Substitutions in an antibody Fv facing a DNA polymerase V subunit

The target is the translesion error-prone DNA polymerase V autoproteolytic subunit from Xanthomonadaceae, possibly one domain of it.

Target sequence: MNMRVACGFPSPAEDFQSGPMSLTDLVVRNPTATFYATAEGESMEGFDIHDGDTLVLDRSIDAQDGDICLVVWDGGLLVKQLYARQGTVRLLSGHPDHPPIELGDGEELHVWGVVTWSFRKHFKRKA

Starting design, an antibody VH and VL, each numbered sequentially: VH: EVQLQQSGAELVKPGASVKLSCTASGFKSPLSHVHWVKQRPEQGLEWIGRIDTIFGDTRYDPKFQGKATITADTSSNSAYLQVSSLTSEDTAVYYCARNPQVLSALDYWGQGTSVTVSS VL: DIQMTQTTSSLSASLGDRVTISCRASQDIGDYLNWYQQKPDGTVKLLIYYASDLYSGVPSRFSGSGSGTDYSLTISNLEQEDVATYFCQQTYSNIFTFGGGTKLEIK

Every structure and every verdict below is computed; no affinity has been measured.

Assume S29T in VH and T91I in VL were introduced into the starting design, the first template. S29, in CDR-H1, packs against the target's E108, while T91, in CDR-L3, hydrogen-bonds to the target's Q64 through both side chain and backbone. Is binding to the target predicted to drop? No, it's predicted to rise, and this design becomes the template. T29 makes only slight contact with G106 and E107; I91 keeps its backbone hydrogen bond and packs on Q64. VL Y50 also gains hydrogen bonds to Q64 and the D65 backbone, which may help, but the two substitutions can't be separated.

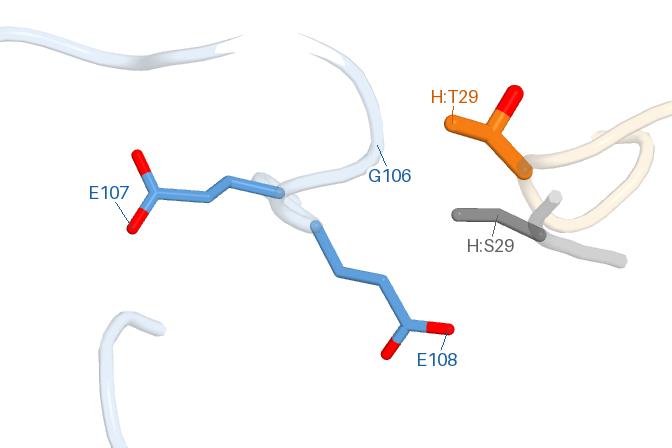
VH S29T beside target residues G106, E107 and E108, with the old side chain gray, the new one orange and the target's residues blue. Only one of the repeated predictions is pictured each time, with dashes for its possible hydrogen bonds; the text follows the consensus of the predictions, so the two can differ.

Classify the VH T29S/F55E/S104L, VL I91T design as affinity-enhancing, affinity-reducing or neutral toward the target. In the template, F55 (CDR-H2) packs on the target's R59 and W112, and S104 (CDR-H3) hydrogen-bonds to Q64. T29 and I91 sit as just described. Affinity-reducing, by prediction, so the template stays. E55 still packs on R59 and hydrogen-bonds to H110, S29 returns to E108, and T91 regains its side-chain hydrogen bond. L104 packs on D62 and Q64 but can't hydrogen-bond through its side chain, a possible cost. With four substitutions together, none can be blamed alone.

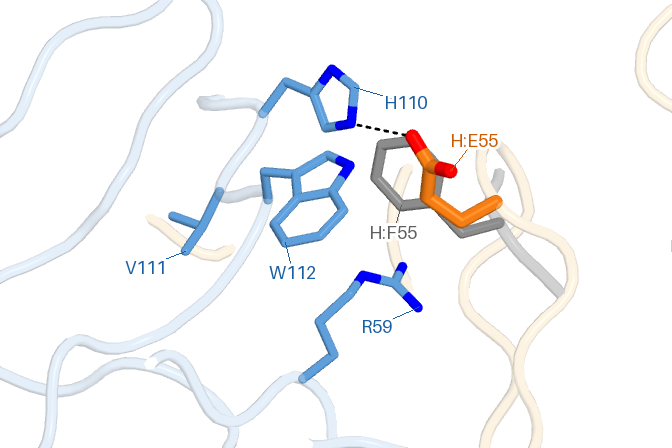
VH F55E beside target residues R59, H110, V111 and W112.

Does T29N in VH bring about stronger predicted binding than the template's? T29 has only its light touch on G106 and E107. No, binding is predicted to weaken, and the template stands. N29 actually packs on E108, while VL Y50 loses its hydrogen bond to Q64 and its packing on A84. The local contacts don't explain the result; the loss at Y50 is only a hint.

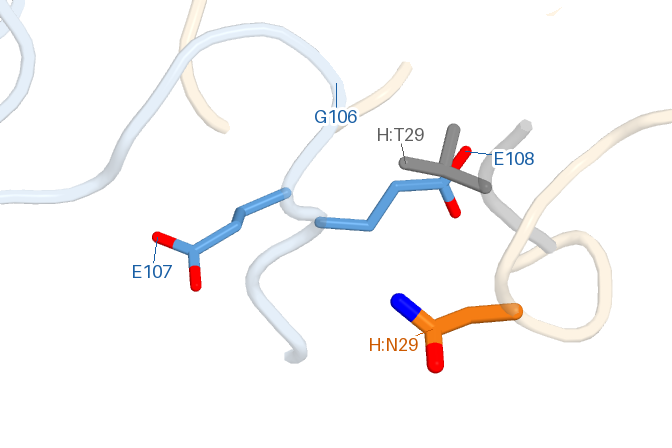
VH T29N beside target residues G106, E107 and E108.

Could you advise whether R59F in VH weakens or strengthens the binder's grip? This CDR-H2 arginine forms a salt bridge with the target's D62 and a side-chain hydrogen bond to the backbone of S60. Neither: the predicted grip is essentially unchanged, and the template is kept. F59 packs on S60 but carries no charge for D62. VH H33 and H35 now hydrogen-bond to D62, which may offset that loss.

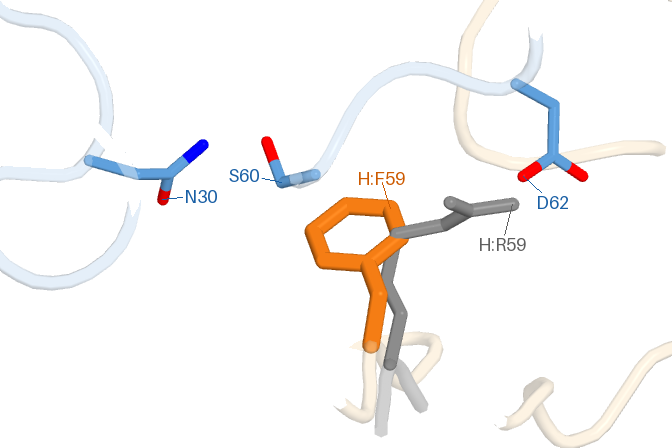
VH R59F beside target residues N30, S60 and D62.

Assume Y32T were introduced in VL. Y32, in CDR-L1, packs on the target's Q64 and hydrogen-bonds to the backbone of D65. Is binding predicted to drop? No, it's predicted to stay level, so the template doesn't change. The smaller T32 only grazes Q64, and Y50 and N94 lose contacts too. Nothing in the contacts explains why so much can go at so little predicted cost.

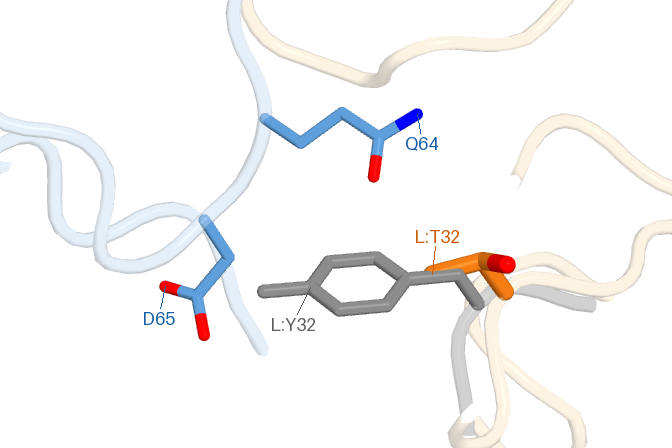
VL Y32T beside target residues Q64 and D65.

Classify Y49Q in VL. Y49 is a framework residue whose side chain hydrogen-bonds to the backbone of the target's G87. Affinity-reducing, the model predicts, and the template holds. Q49 hardly meets G87. Y32 loses its hydrogen bond to the D65 backbone and N94 its packing on I61, although VH Q101 and V102 gain packing on V111 and L82. The contacts point both ways and leave the cause open.

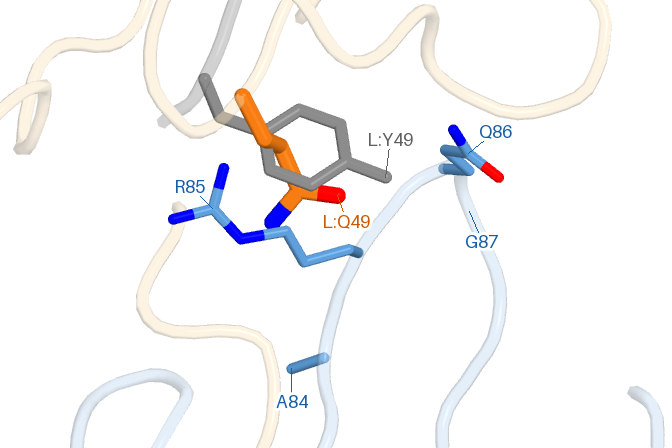
VL Y49Q beside target residues A84, R85, Q86 and G87.

Does S104D in VH bring about stronger binding? S104, in CDR-H3, hydrogen-bonds to the target's Q64. No, binding is predicted to weaken by a large margin, and the template remains. The model finds no dependable placement for this design, so its new contacts can't be read. One plausible reason is charge: D104 would put a negative group near the target's acidic D62 and D65.

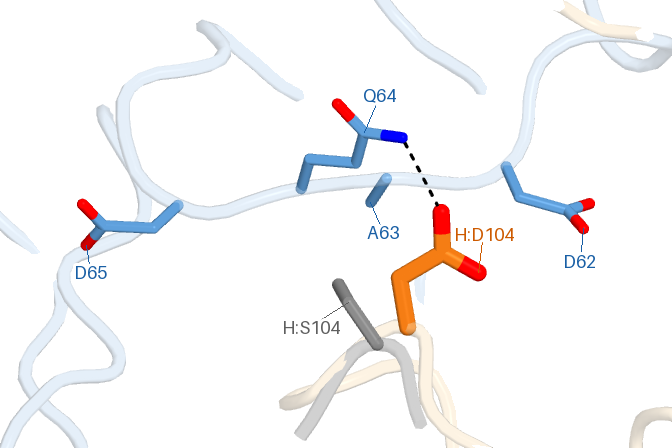
VH S104D beside target residues D62, A63, Q64 and D65.

Could you advise whether VH T29N/D57E with VL S52D/N94L strengthens or weakens the grip? T29 contacts G106 and E107 lightly, D57 (CDR-H2) forms a salt bridge with the target's R59, S52 (CDR-L2) hydrogen-bonds to R85, and N94 (CDR-L3) packs on I61. It's predicted to weaken it, and the template stays put. E57 keeps the salt bridge, D52 forms one with R85, and L94 packs on R29 and I61. Against that, VH I54 and F55 lose packing on H110 and W112, which may matter more. The four effects aren't separated, though T29N also lowers predicted binding by itself.

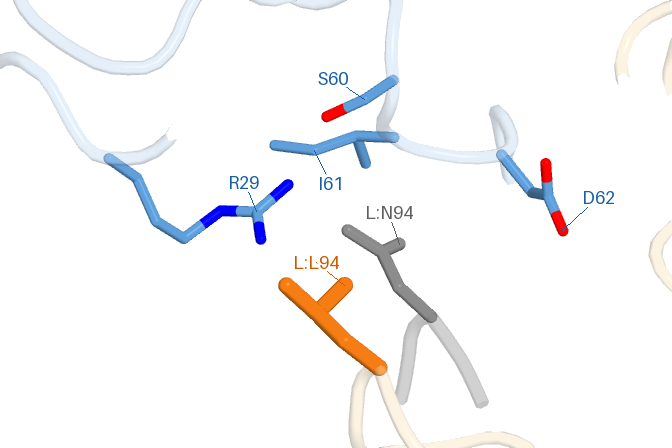
VL N94L beside target residues R29, S60, I61 and D62.

Assume VH H35Y/F55D/D57I and VL I91T were introduced. H35 (CDR-H1) barely reaches the target's D62, F55 packs on R59 and W112, D57 forms a salt bridge with R59, and I91 packs on Q64 while keeping its backbone hydrogen bond. Is binding predicted to drop? No, it's predicted to rise, and this is the new template. The binder shifts on the target. Y35 packs on and hydrogen-bonds to D62, D55 takes over the salt bridge with R59, I57 packs on A33, R59 and S60, and T91 hydrogen-bonds to Q64 through side chain and backbone. Likely, pairing opposite charges while adding nonpolar packing helps, but the credit belongs to the set.

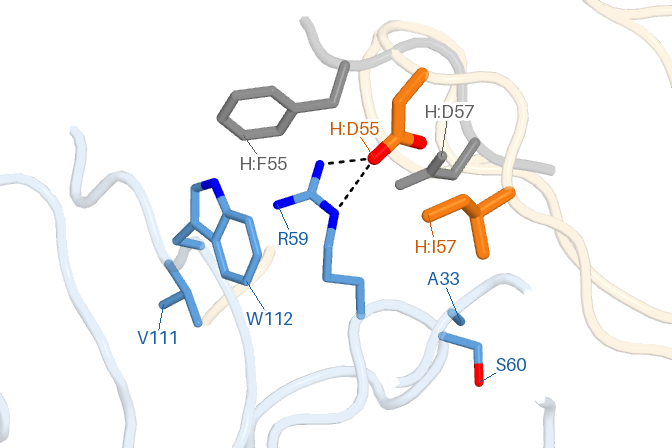
VH F55D and D57I beside target residues A33, R59, S60, V111 and W112.

Classify T29S in VH. In this template T29 packs on the target's E108. Neutral, by prediction, and the template is retained. S29 hydrogen-bonds to E108 instead. Both side chains are small and carry a hydroxyl, which may be why the swap costs nothing.

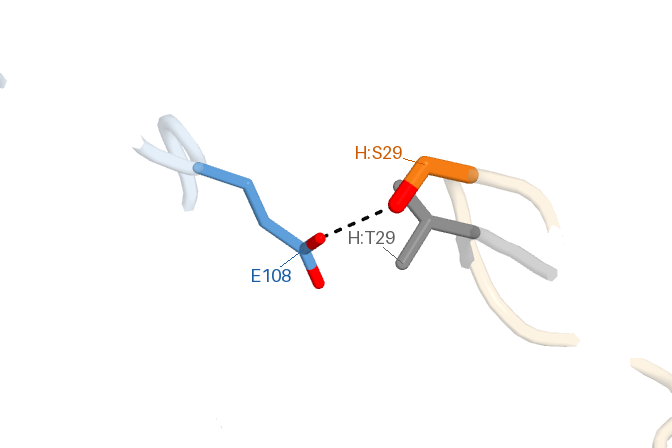
VH T29S beside target residue E108.

Does Y35H in VH with N94K in VL bring about stronger binding? Y35 packs on and hydrogen-bonds to the target's D62; N94 only brushes I61. No, binding is predicted to weaken greatly, so the template stands. No trustworthy placement emerges, and the new contacts stay unknown. K94 could bring positive charge near the target's R29, a possible cost, but the two substitutions aren't tested apart.

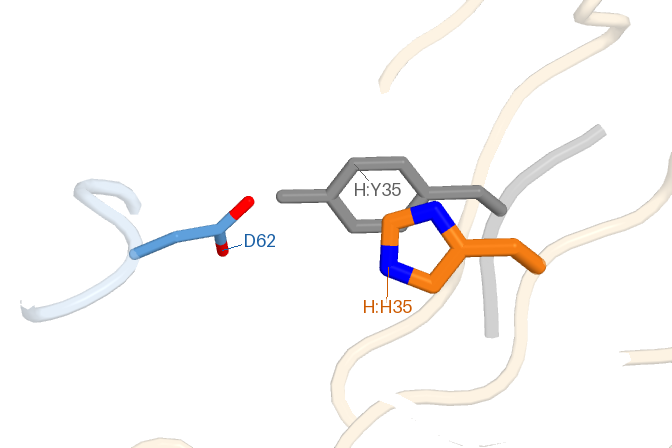
VH Y35H beside target residue D62.

Could you advise whether Y49L in VL weakens or strengthens the grip? Y49 hydrogen-bonds to the backbone of the target's Q86 and G87. Neither; the predicted grip is about the same, and the template is unchanged. L49 has no lasting contact with the target. Y50 gains a hydrogen bond to the D65 backbone, while VH R50 loses one to the backbone of R59. Y49's hydrogen bonds therefore seem to add little here.

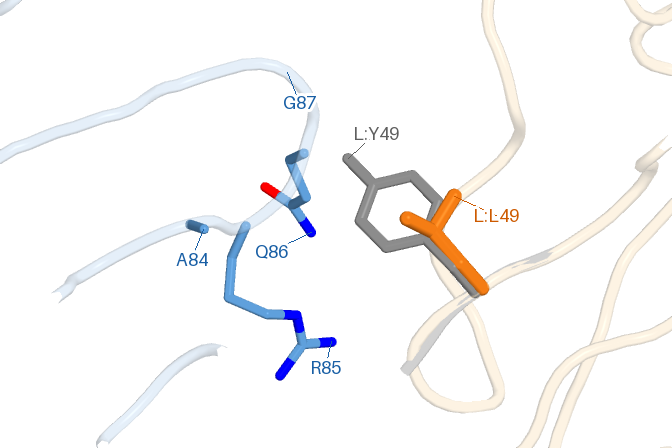
VL Y49L beside target residues A84, R85, Q86 and G87.

Assume VH I57D/N99F/S104R and VL S93G were introduced. I57 packs on the target's A33, R59 and S60; N99 (CDR-H3) hydrogen-bonds to D62; S104 packs on and hydrogen-bonds to Q64; S93 (CDR-L3) has no steady contact. Is binding predicted to drop? Yes, and by a lot, so the template survives. The model can't place this design reliably. F99 would lack a polar side chain to offer D62, one possible cost among four substitutions.

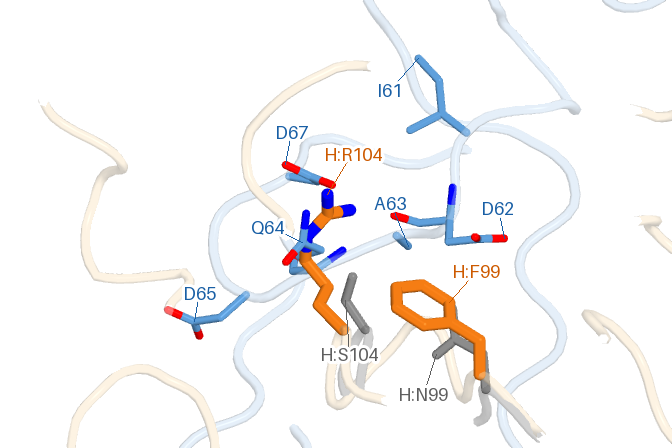
VH N99F and S104R, laid onto the earlier design's pose, beside target residues I61, D62, A63, Q64, D65 and D67.

Classify N94Y in VL. N94 makes only faint contact with the target's I61. Affinity-enhancing, by prediction, and it becomes the template. Y94 packs on R29 and I61 and hydrogen-bonds to D58 and S60, although VH R50 loses a hydrogen bond to the backbone of R59. A large aromatic ring with a hydroxyl can both pack and hydrogen-bond, which probably accounts for the gain.

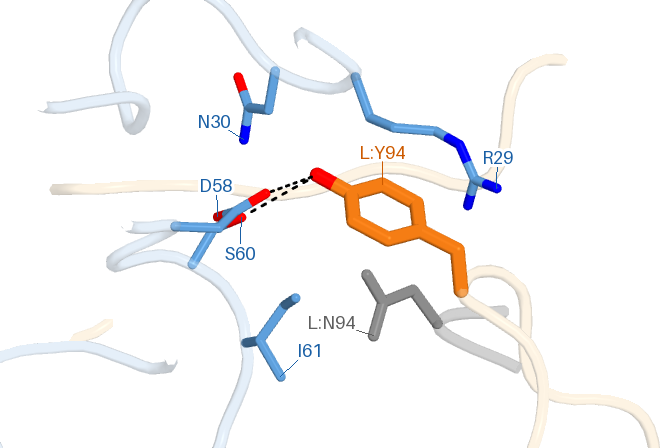
VL N94Y beside target residues R29, N30, D58, S60 and I61.

Does A105G in VH bring about stronger binding? A105, in CDR-H3, has no steady contact with the target. Yes, stronger binding is predicted, and the design is carried forward. G105 touches nothing either, but VL Y50 now packs on Q64 and D65 and hydrogen-bonds to the D65 backbone. Any benefit is therefore probably indirect; the contacts don't show how it arises.

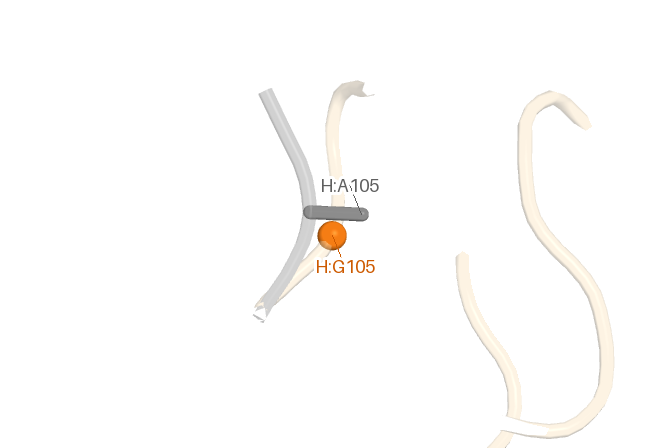
VH A105G, with no target residue close enough to be drawn.

That last design is the best overall, predicted to bind far better than the starting one.

Best design, VH and VL: VH: EVQLQQSGAELVKPGASVKLSCTASGFKTPLSHVYWVKQRPEQGLEWIGRIDTIDGITRYDPKFQGKATITADTSSNSAYLQVSSLTSEDTAVYYCARNPQVLSGLDYWGQGTSVTVSS VL: DIQMTQTTSSLSASLGDRVTISCRASQDIGDYLNWYQQKPDGTVKLLIYYASDLYSGVPSRFSGSGSGTDYSLTISNLEQEDVATYFCQQTYSYIFTFGGGTKLEIK

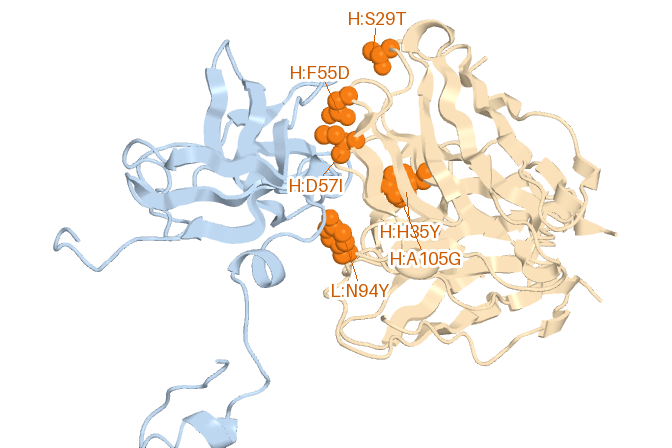
The whole final complex, target pale blue and binder pale orange, with side chains that differ from the start as orange spheres.

What does this target want from a binder? The predictions favor matching its charges. VH R50 pairs with the acidic D62, where H33 and Y35 also pack and hydrogen-bond. VH D55 pairs with the target's R59, and VL D53 with R85. I57 adds nonpolar packing beside D55, though Y35, D55 and I57 proved themselves only as a group.

Around Q64, keep VH S104 small and polar: aspartate alone is predicted to be very costly, and leucine and arginine appear only in losing combinations. VL T91 suits Q64 too, though isoleucine also appears in a winning pair. VL Y50 spans Q64, D65 and R85, and VH V102 offers nonpolar packing to L82 and A84; neither was varied.

At VL 94, tyrosine is the clearest single gain; leucine and lysine were seen only in losing company. Glycine is favored at VH 105. At VH 29, choose serine or threonine over asparagine. VH R59, VL Y32 and VL Y49 each tolerate one tested replacement (F, T and L), but glutamine at VL 49 is predicted to hurt.